The starting design was a 77-residue helical minibinder that laid its first helix against two helical stretches of the terminase small subunit, close to that target's N-terminus.

Target sequence: MASKQTKAIILMVTTEKSQKEIAKEIGIDETTISRWKKQEDFNKAKKDYEREYLSSLSAKALRTLAELLDSNTDYVRLAAAKDILDRTGYKPTESIEMIRPVEETAESLAQLIEKQKAVQYAGQDG

Starting binder: PTAYEMYMKIGFAVEEGKYQRVVDLLPPEAADVLEEMLAIMEKYDDDEDDKVLAEFDEIMKKYPEKAEQVFAMLNAV

At the center, the binder's Phe12 rested among the target's Thr6, Ile9, Ile10 and Tyr49, with binder Met8 one helical turn away. Salt bridges lay toward the edges, from binder Lys9 to target Glu52 and from binder Asp46 to target Lys4. Nothing here was measured: the structures were predicted, and each effect on binding was a computational judgment of the modelled interface. Every variant was built from, and compared with, the best design so far, called the parent sequence.

The first variant combined Met8Tyr, Phe12Lys and Met41Ser. Besides the central phenylalanine, it replaced Met8, which lay against the target's Gln5, Thr6 and Ala45, and Met41 in helix 3, which grazed target Met1 and Ser3. It was expected to be a much weaker binder, and no reliable pose emerged. A charged lysine in a largely nonpolar patch was a plausible cause, though the three mutations could not be separated.

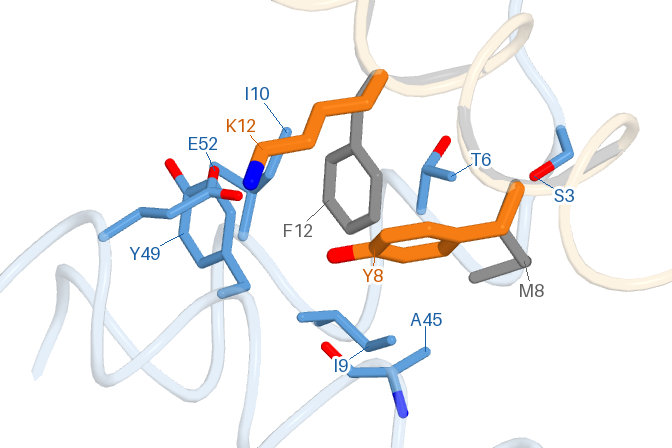
Met8Tyr and Phe12Lys overlaid on the parent's pose, with old side chains gray, new ones orange, and target residues including Thr6, Ile9 and Tyr49 blue. Each close-up shows one of several predicted models, with close polar atoms joined by dashes; some don't hold up in repeat predictions, and the text doesn't count them.

Lys9Asn and Phe12Ala changed the salt bridge partner of target Glu52 and the ring beside target Ile9 and Ile10. The calculation strongly disfavored the pair and could not place the binder with confidence. Asparagine lacks lysine's charge and alanine fills little of a ring's space, so either loss may have mattered.

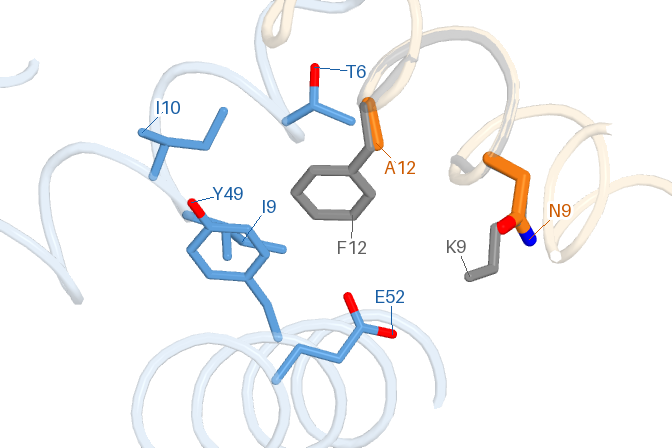
Phe12Ala and Lys9Asn overlaid on the parent's pose, near target Ile9, Ile10, Tyr49 and Glu52.

Glu42Ile altered a helix 3 residue that only brushed the target's Met1. This variant was expected to bind far more weakly, and its pose was uncertain. So faint a starting contact did not explain so large an effect.

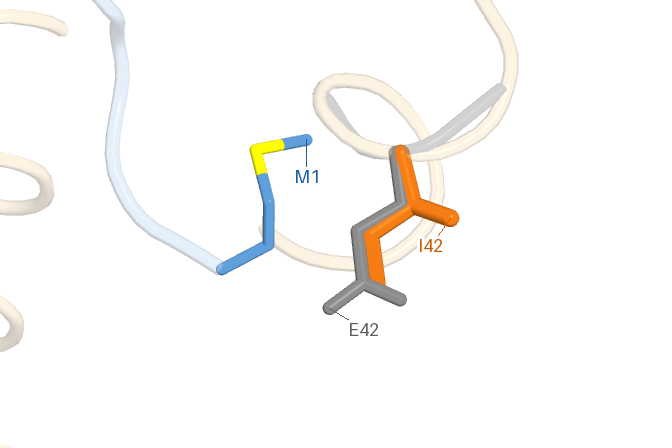
Glu42Ile overlaid on the parent's pose, beside target Met1.

Glu68Asn lay in helix 5, where the glutamate had no lasting contact with the target. The calculation was essentially indifferent to it. Asparagine found no regular partner either, and the parent sequence stayed as it was.

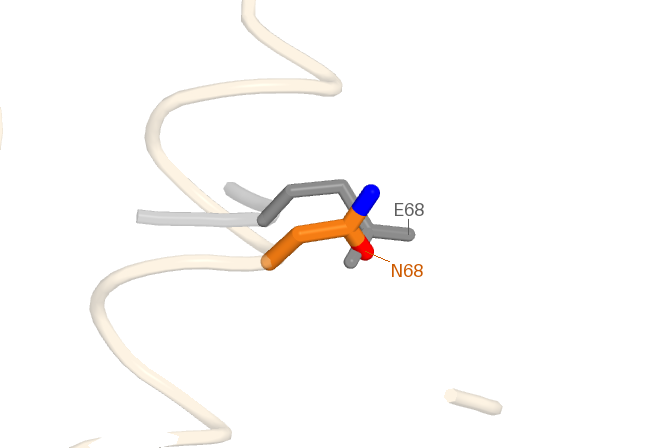
Glu68Asn, with no target residue near enough to draw.

Back in helix 1, Met8Asn was paired with Glu15Ser. The methionine had touched target Gln5, Thr6 and Ala45, and the glutamate target Ala2, Lys7 and Ile10. The result was expected to be a weaker binder. With no dependable pose to inspect, the loss of methionine's nonpolar packing was only a possible reason.

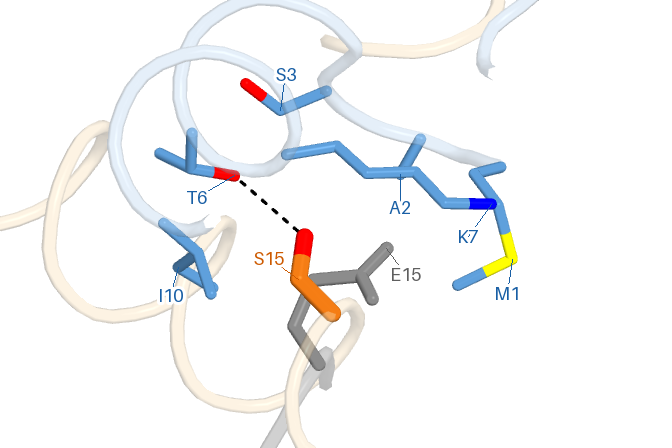
Glu15Ser, with target residues including Ala2, Lys7 and Ile10.

Met8Asn, Val14Leu and Glu15Asp changed those same two positions plus a valine that sat against the target's Met1 and Ala2. This set was heavily disfavored, and the complex could not be modelled confidently. Shortening two contact residues while enlarging a third may have spoiled the fit of the helix.

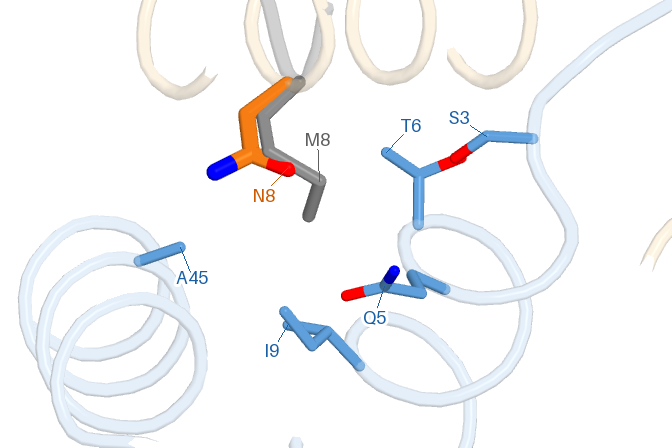
Met8Asn overlaid on the parent's pose, near target Gln5, Thr6 and Ala45.

The next variant carried Glu16Asp, Glu68Asn and Phe71Tyr. Glu16 in helix 1 had just reached the target's Tyr49, while the two helix 5 residues had no consistent target contacts. It was expected to be a stronger binder and became the parent sequence. Asp16 packed against target Tyr49 and hydrogen-bonded to it, whereas Asn68 and Tyr71 stayed out of the interface. That made the aspartate the likeliest contributor, though this variant alone could not establish it. Elsewhere, binder Asp46 lost its salt bridge to target Lys4, and binder Asp49 its hydrogen bond to target Gln5.

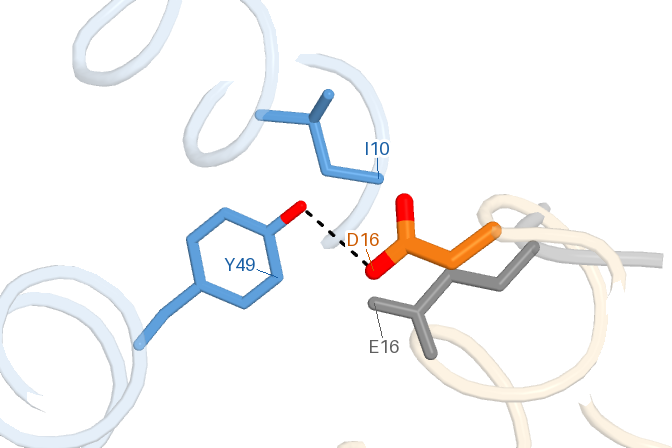
Glu16Asp beside target Ile10 and Tyr49.

Asp16Glu then reversed only the mutation at the residue bonded to target Tyr49. The calculation disfavored it. Glutamate still leaned on the tyrosine but lost the hydrogen bond, and renewed contacts from binder Val14 to target Ala2 and binder Asp46 to target Lys4 did not compensate. Since both acids carry the same charge, aspartate's shorter reach probably suited the site better.

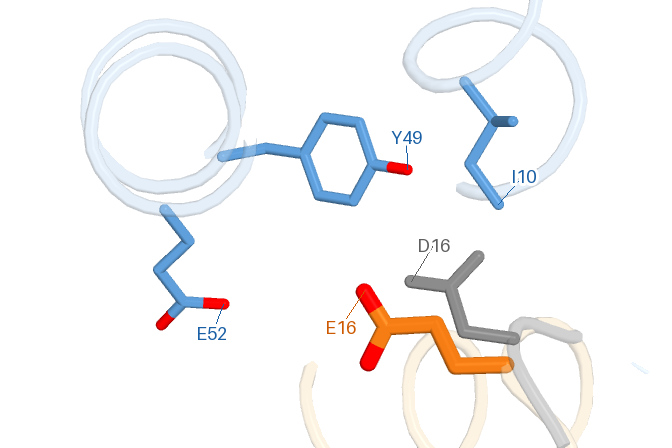
Asp16Glu with target Ile10, Tyr49 and Glu52.

Asp16His came with Asp49Gln and Met73Leu. In the parent, Asp16 held target Tyr49, Asp49 in helix 4 hydrogen-bonded to the backbone of target Met1 and Ala2, and Met73 made no persistent contact. A weaker binder was predicted. His16 kept a hydrogen bond to target Tyr49 and added packing on target Ile10, while Gln49 switched to target Gln5. Bonding to the tyrosine was apparently not enough, and the cost may have come from losing two negative charges or Asp49's hold on the target's N-terminus.

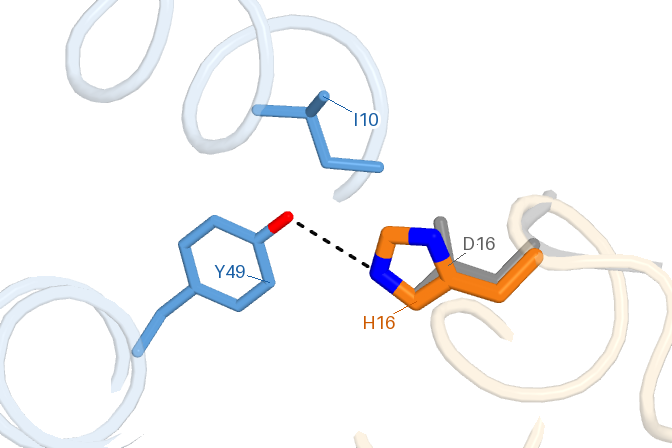
Asp16His near target Ile10 and Tyr49, with the parent overlaid on the variant's pose.

Asp16Glu, Asp46Ser and Asp49Glu replaced three aspartates at once. Asp16 and Asp49 had the contacts just described, and Asp46, in a loop, touched target Lys4 and shared a backbone hydrogen bond with target Met1. The variant was disfavored by the calculation. Glu16 hardly reached target Tyr49, Ser46 kept only the packing on target Lys4, and Glu49 moved to a salt bridge with target Arg35 and a hydrogen bond with target Trp36. Asp16Glu had been costly alone and probably contributed again.

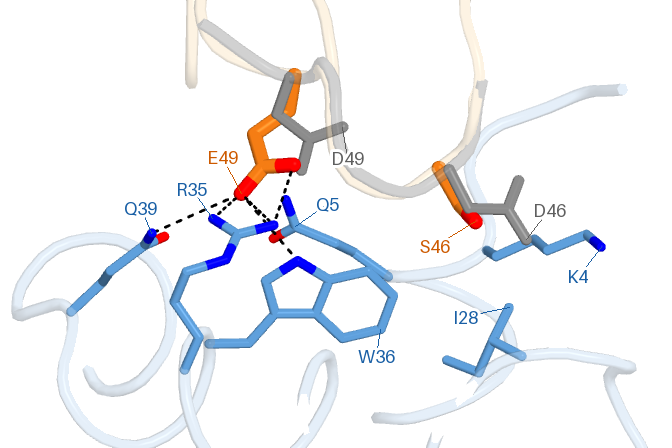
Asp49Glu and Asp46Ser near target Lys4, Arg35 and Trp36, with the parent overlaid on the variant's pose.

Tyr7Phe and Glu15Ser changed a helix 1 ring resting on target Ala2 and the glutamate lying against target Lys7 and Ile10. The calculation favored this pair, and both mutations entered the parent sequence. Phe7 sat on target Ser3, Ser15 lightly touched target Thr6 and Ile10, and binder Met41 gained a backbone hydrogen bond with target Met1 and packing on target Ala2. One or both smaller side chains may have let the target's N-terminus settle against helix 3.

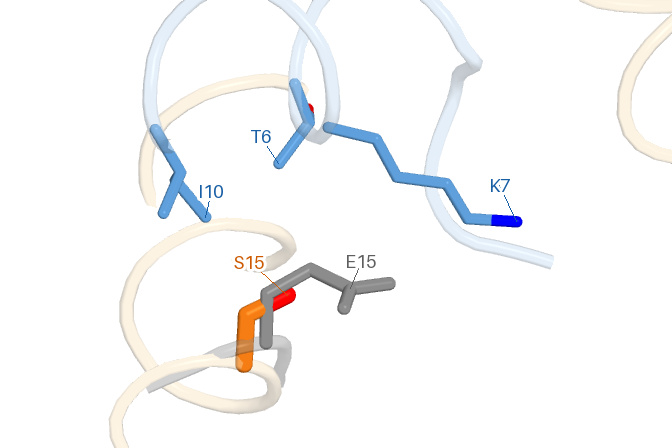
Glu15Ser beside target Thr6, Lys7 and Ile10.

Phe12Leu, on its own, replaced the ring nestled among the target's Thr6, Ile9, Ile10 and Tyr49. It was expected to give a much weaker binder, and no trustworthy pose was found. Leucine is also hydrophobic, so this patch seemed to need phenylalanine's size or flat aromatic shape as well.

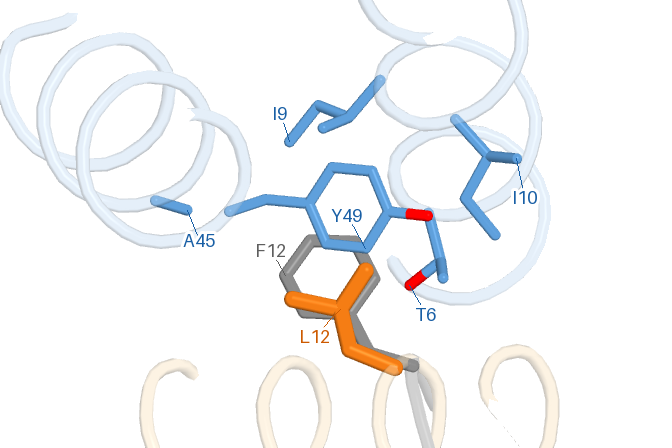
Phe12Leu among target Thr6, Ile9, Ile10 and Tyr49.

Gly11Asp, Phe12Ala and Asn75Arg changed the same ring and two residues with only glancing contacts, Gly11 to target Ala2 and Thr6 and Asn75 to target Glu52. The calculation strongly disfavored the combination and left its placement unresolved. Losing the ring was probably enough, although aspartate might also have crowded the space beside the helix.

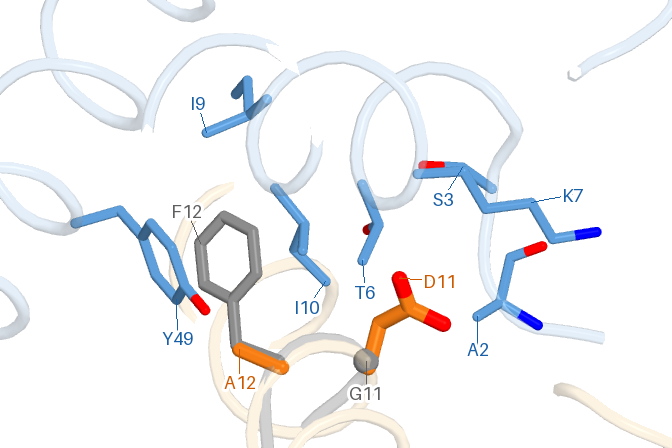
Phe12Ala and Gly11Asp overlaid on the parent's pose, near target Ala2, Thr6, Ile10 and Tyr49.

Phe12Leu returned alongside Ser15Ile and Met41Leu. Next to the central ring, Ser15 had skimmed target Thr6 and Ile10, while Met41 held target Met1 and Ala2. Far weaker binding was expected, again without a reliable pose. Because Phe12Leu alone had a large effect, little could be learned about its companions.

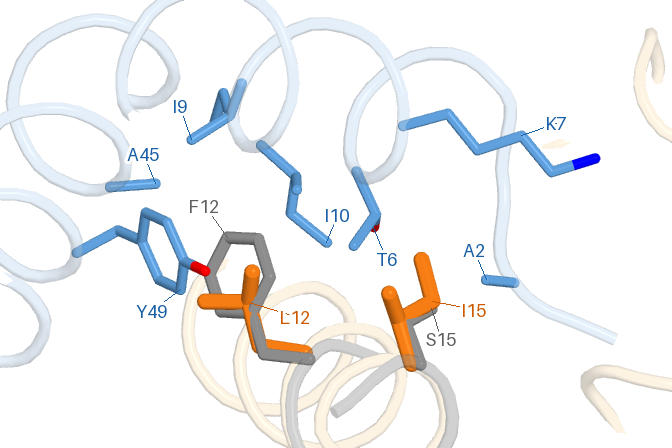
Phe12Leu and Ser15Ile, with target residues including Thr6, Lys7, Ile10 and Tyr49.

Met41Ile singled out the methionine, which packed against target Met1 and Ala2 and made a backbone hydrogen bond to the former. The mutation was sharply disfavored. Isoleucine kept only a faint contact with target Met1, and the hydrogen bond disappeared. A long, flexible side chain may have been needed to bring the two backbones together.

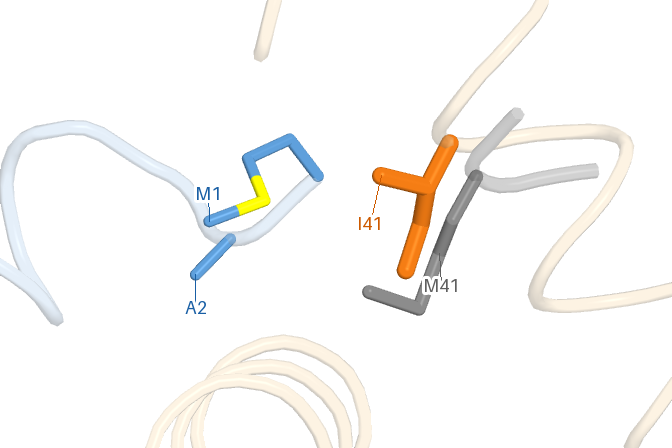
Met41Ile beside target Met1 and Ala2.

Phe7Tyr put the hydroxyl back on the ring lying against target Ser3. This variant was expected to be a stronger binder and became the parent sequence. Tyr7 kept that packing and added hydrogen bonds to the backbone of target Met1 and Ser3, which likely explained the gain. It also suggested that the earlier benefit of Tyr7Phe with Glu15Ser had come from the serine.

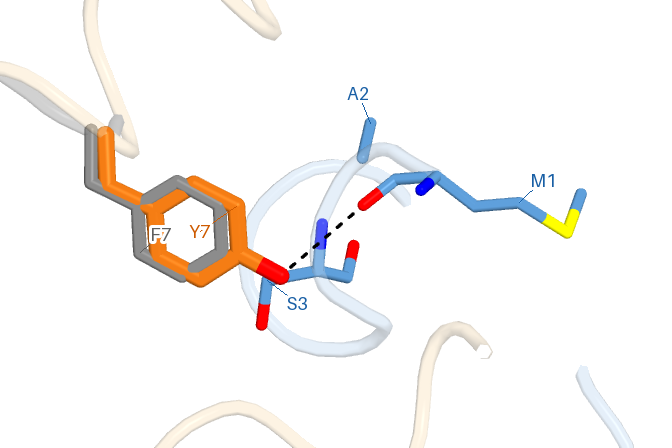
Phe7Tyr with target Met1, Ala2 and Ser3.

Met41Phe placed a ring where methionine met the target's Met1 and Ala2. The calculation disfavored it by a wide margin and gave no convincing pose. Together with the isoleucine result, this implied that the site depended on methionine's slim, unbranched shape more than on hydrophobicity alone.

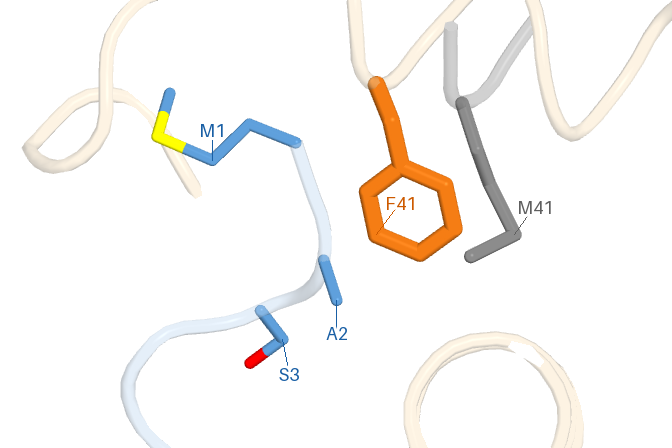
Met41Phe overlaid on the parent's pose, near target Met1, Ala2 and Ser3.

Met8Gln and Glu42Met changed one residue packed against target Gln5 and Thr6 and another at the fringe of target Met1. The variant was expected to be a much weaker binder, with its position on the target uncertain. Polar glutamine may have been a poor substitute for methionine, but changing Glu42 had already been costly alone, so either mutation could have been responsible.

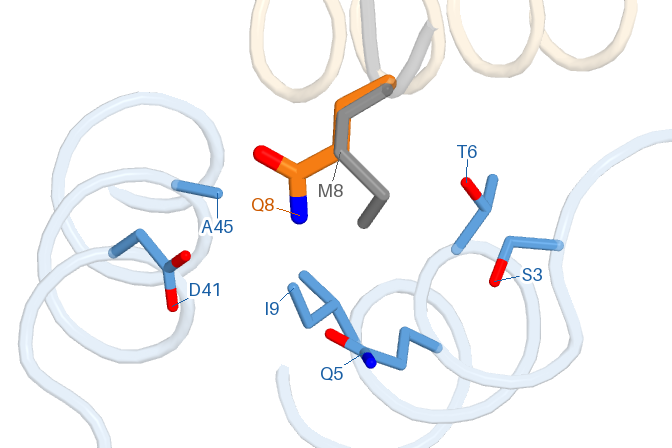
Met8Gln overlaid on the parent's pose, near target Gln5, Thr6, Ile9 and Ala45.

Glu5Leu, Met41Ile and Asp46Ile came together. Glu5 had formed a salt bridge with target Lys44, Met41 held the target's N-terminus, and Asp46 now had a salt bridge with target Lys7 and a backbone hydrogen bond with target Lys4. The calculation strongly disfavored the set and settled on no clear pose. Met41Ile could have accounted for this, and removing two salt bridges may have added to it.

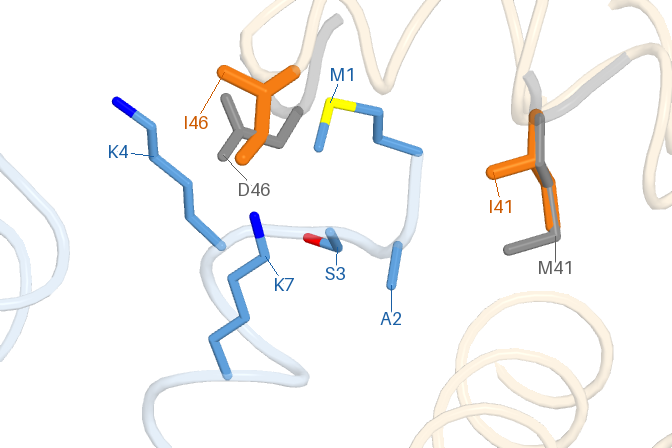
Asp46Ile and Met41Ile overlaid on the parent's pose, near target Met1, Ala2, Lys4 and Lys7.

The best design overall was the one produced by Phe7Tyr. It differed from the start by Glu15Ser, Glu16Asp, Glu68Asn and Phe71Tyr, had a confidently predicted interface, and was expected to be a much stronger binder than the starting design.

Final binder: PTAYEMYMKIGFAVSDGKYQRVVDLLPPEAADVLEEMLAIMEKYDDDEDDKVLAEFDEIMKKYPEKANQVYAMLNAV

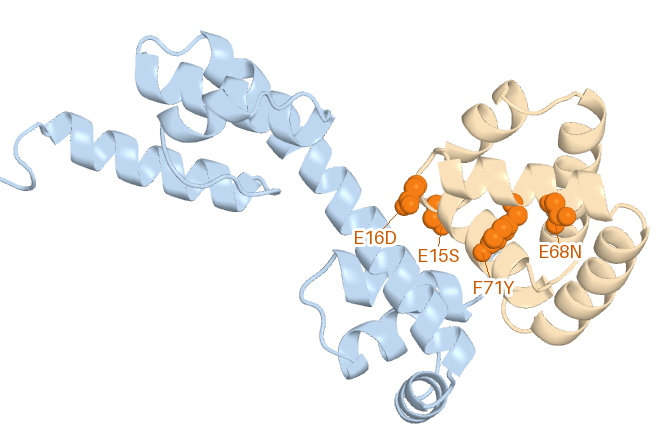
The whole final complex, with the target pale blue, the binder pale orange and the side chains that differ from the start as orange spheres.

For this target, the predictions favored a binder with Phe12 on the patch formed by target Thr6, Ile9, Ile10 and Tyr49, a short Asp16 hydrogen-bonding to that tyrosine, and a small Ser15 in place of glutamate. At the target's first three residues, they favored the binder's flexible Met41 and the hydroxyl-bearing ring of its Tyr7. The best design also kept Met8 against target Gln5 and Thr6, and salt bridges from binder Glu5, Lys9 and Asp46 to target Lys44, Glu52 and Lys7 respectively, though none of these was changed in isolation.

The predictions argued against smaller or charged residues at binder position 12, branched or aromatic ones at 41, the longer glutamate at 16 and, for reasons the contacts did not reveal, isoleucine at 42. Every variant that replaced the binder's Met8 was disfavored too, although each carried other mutations.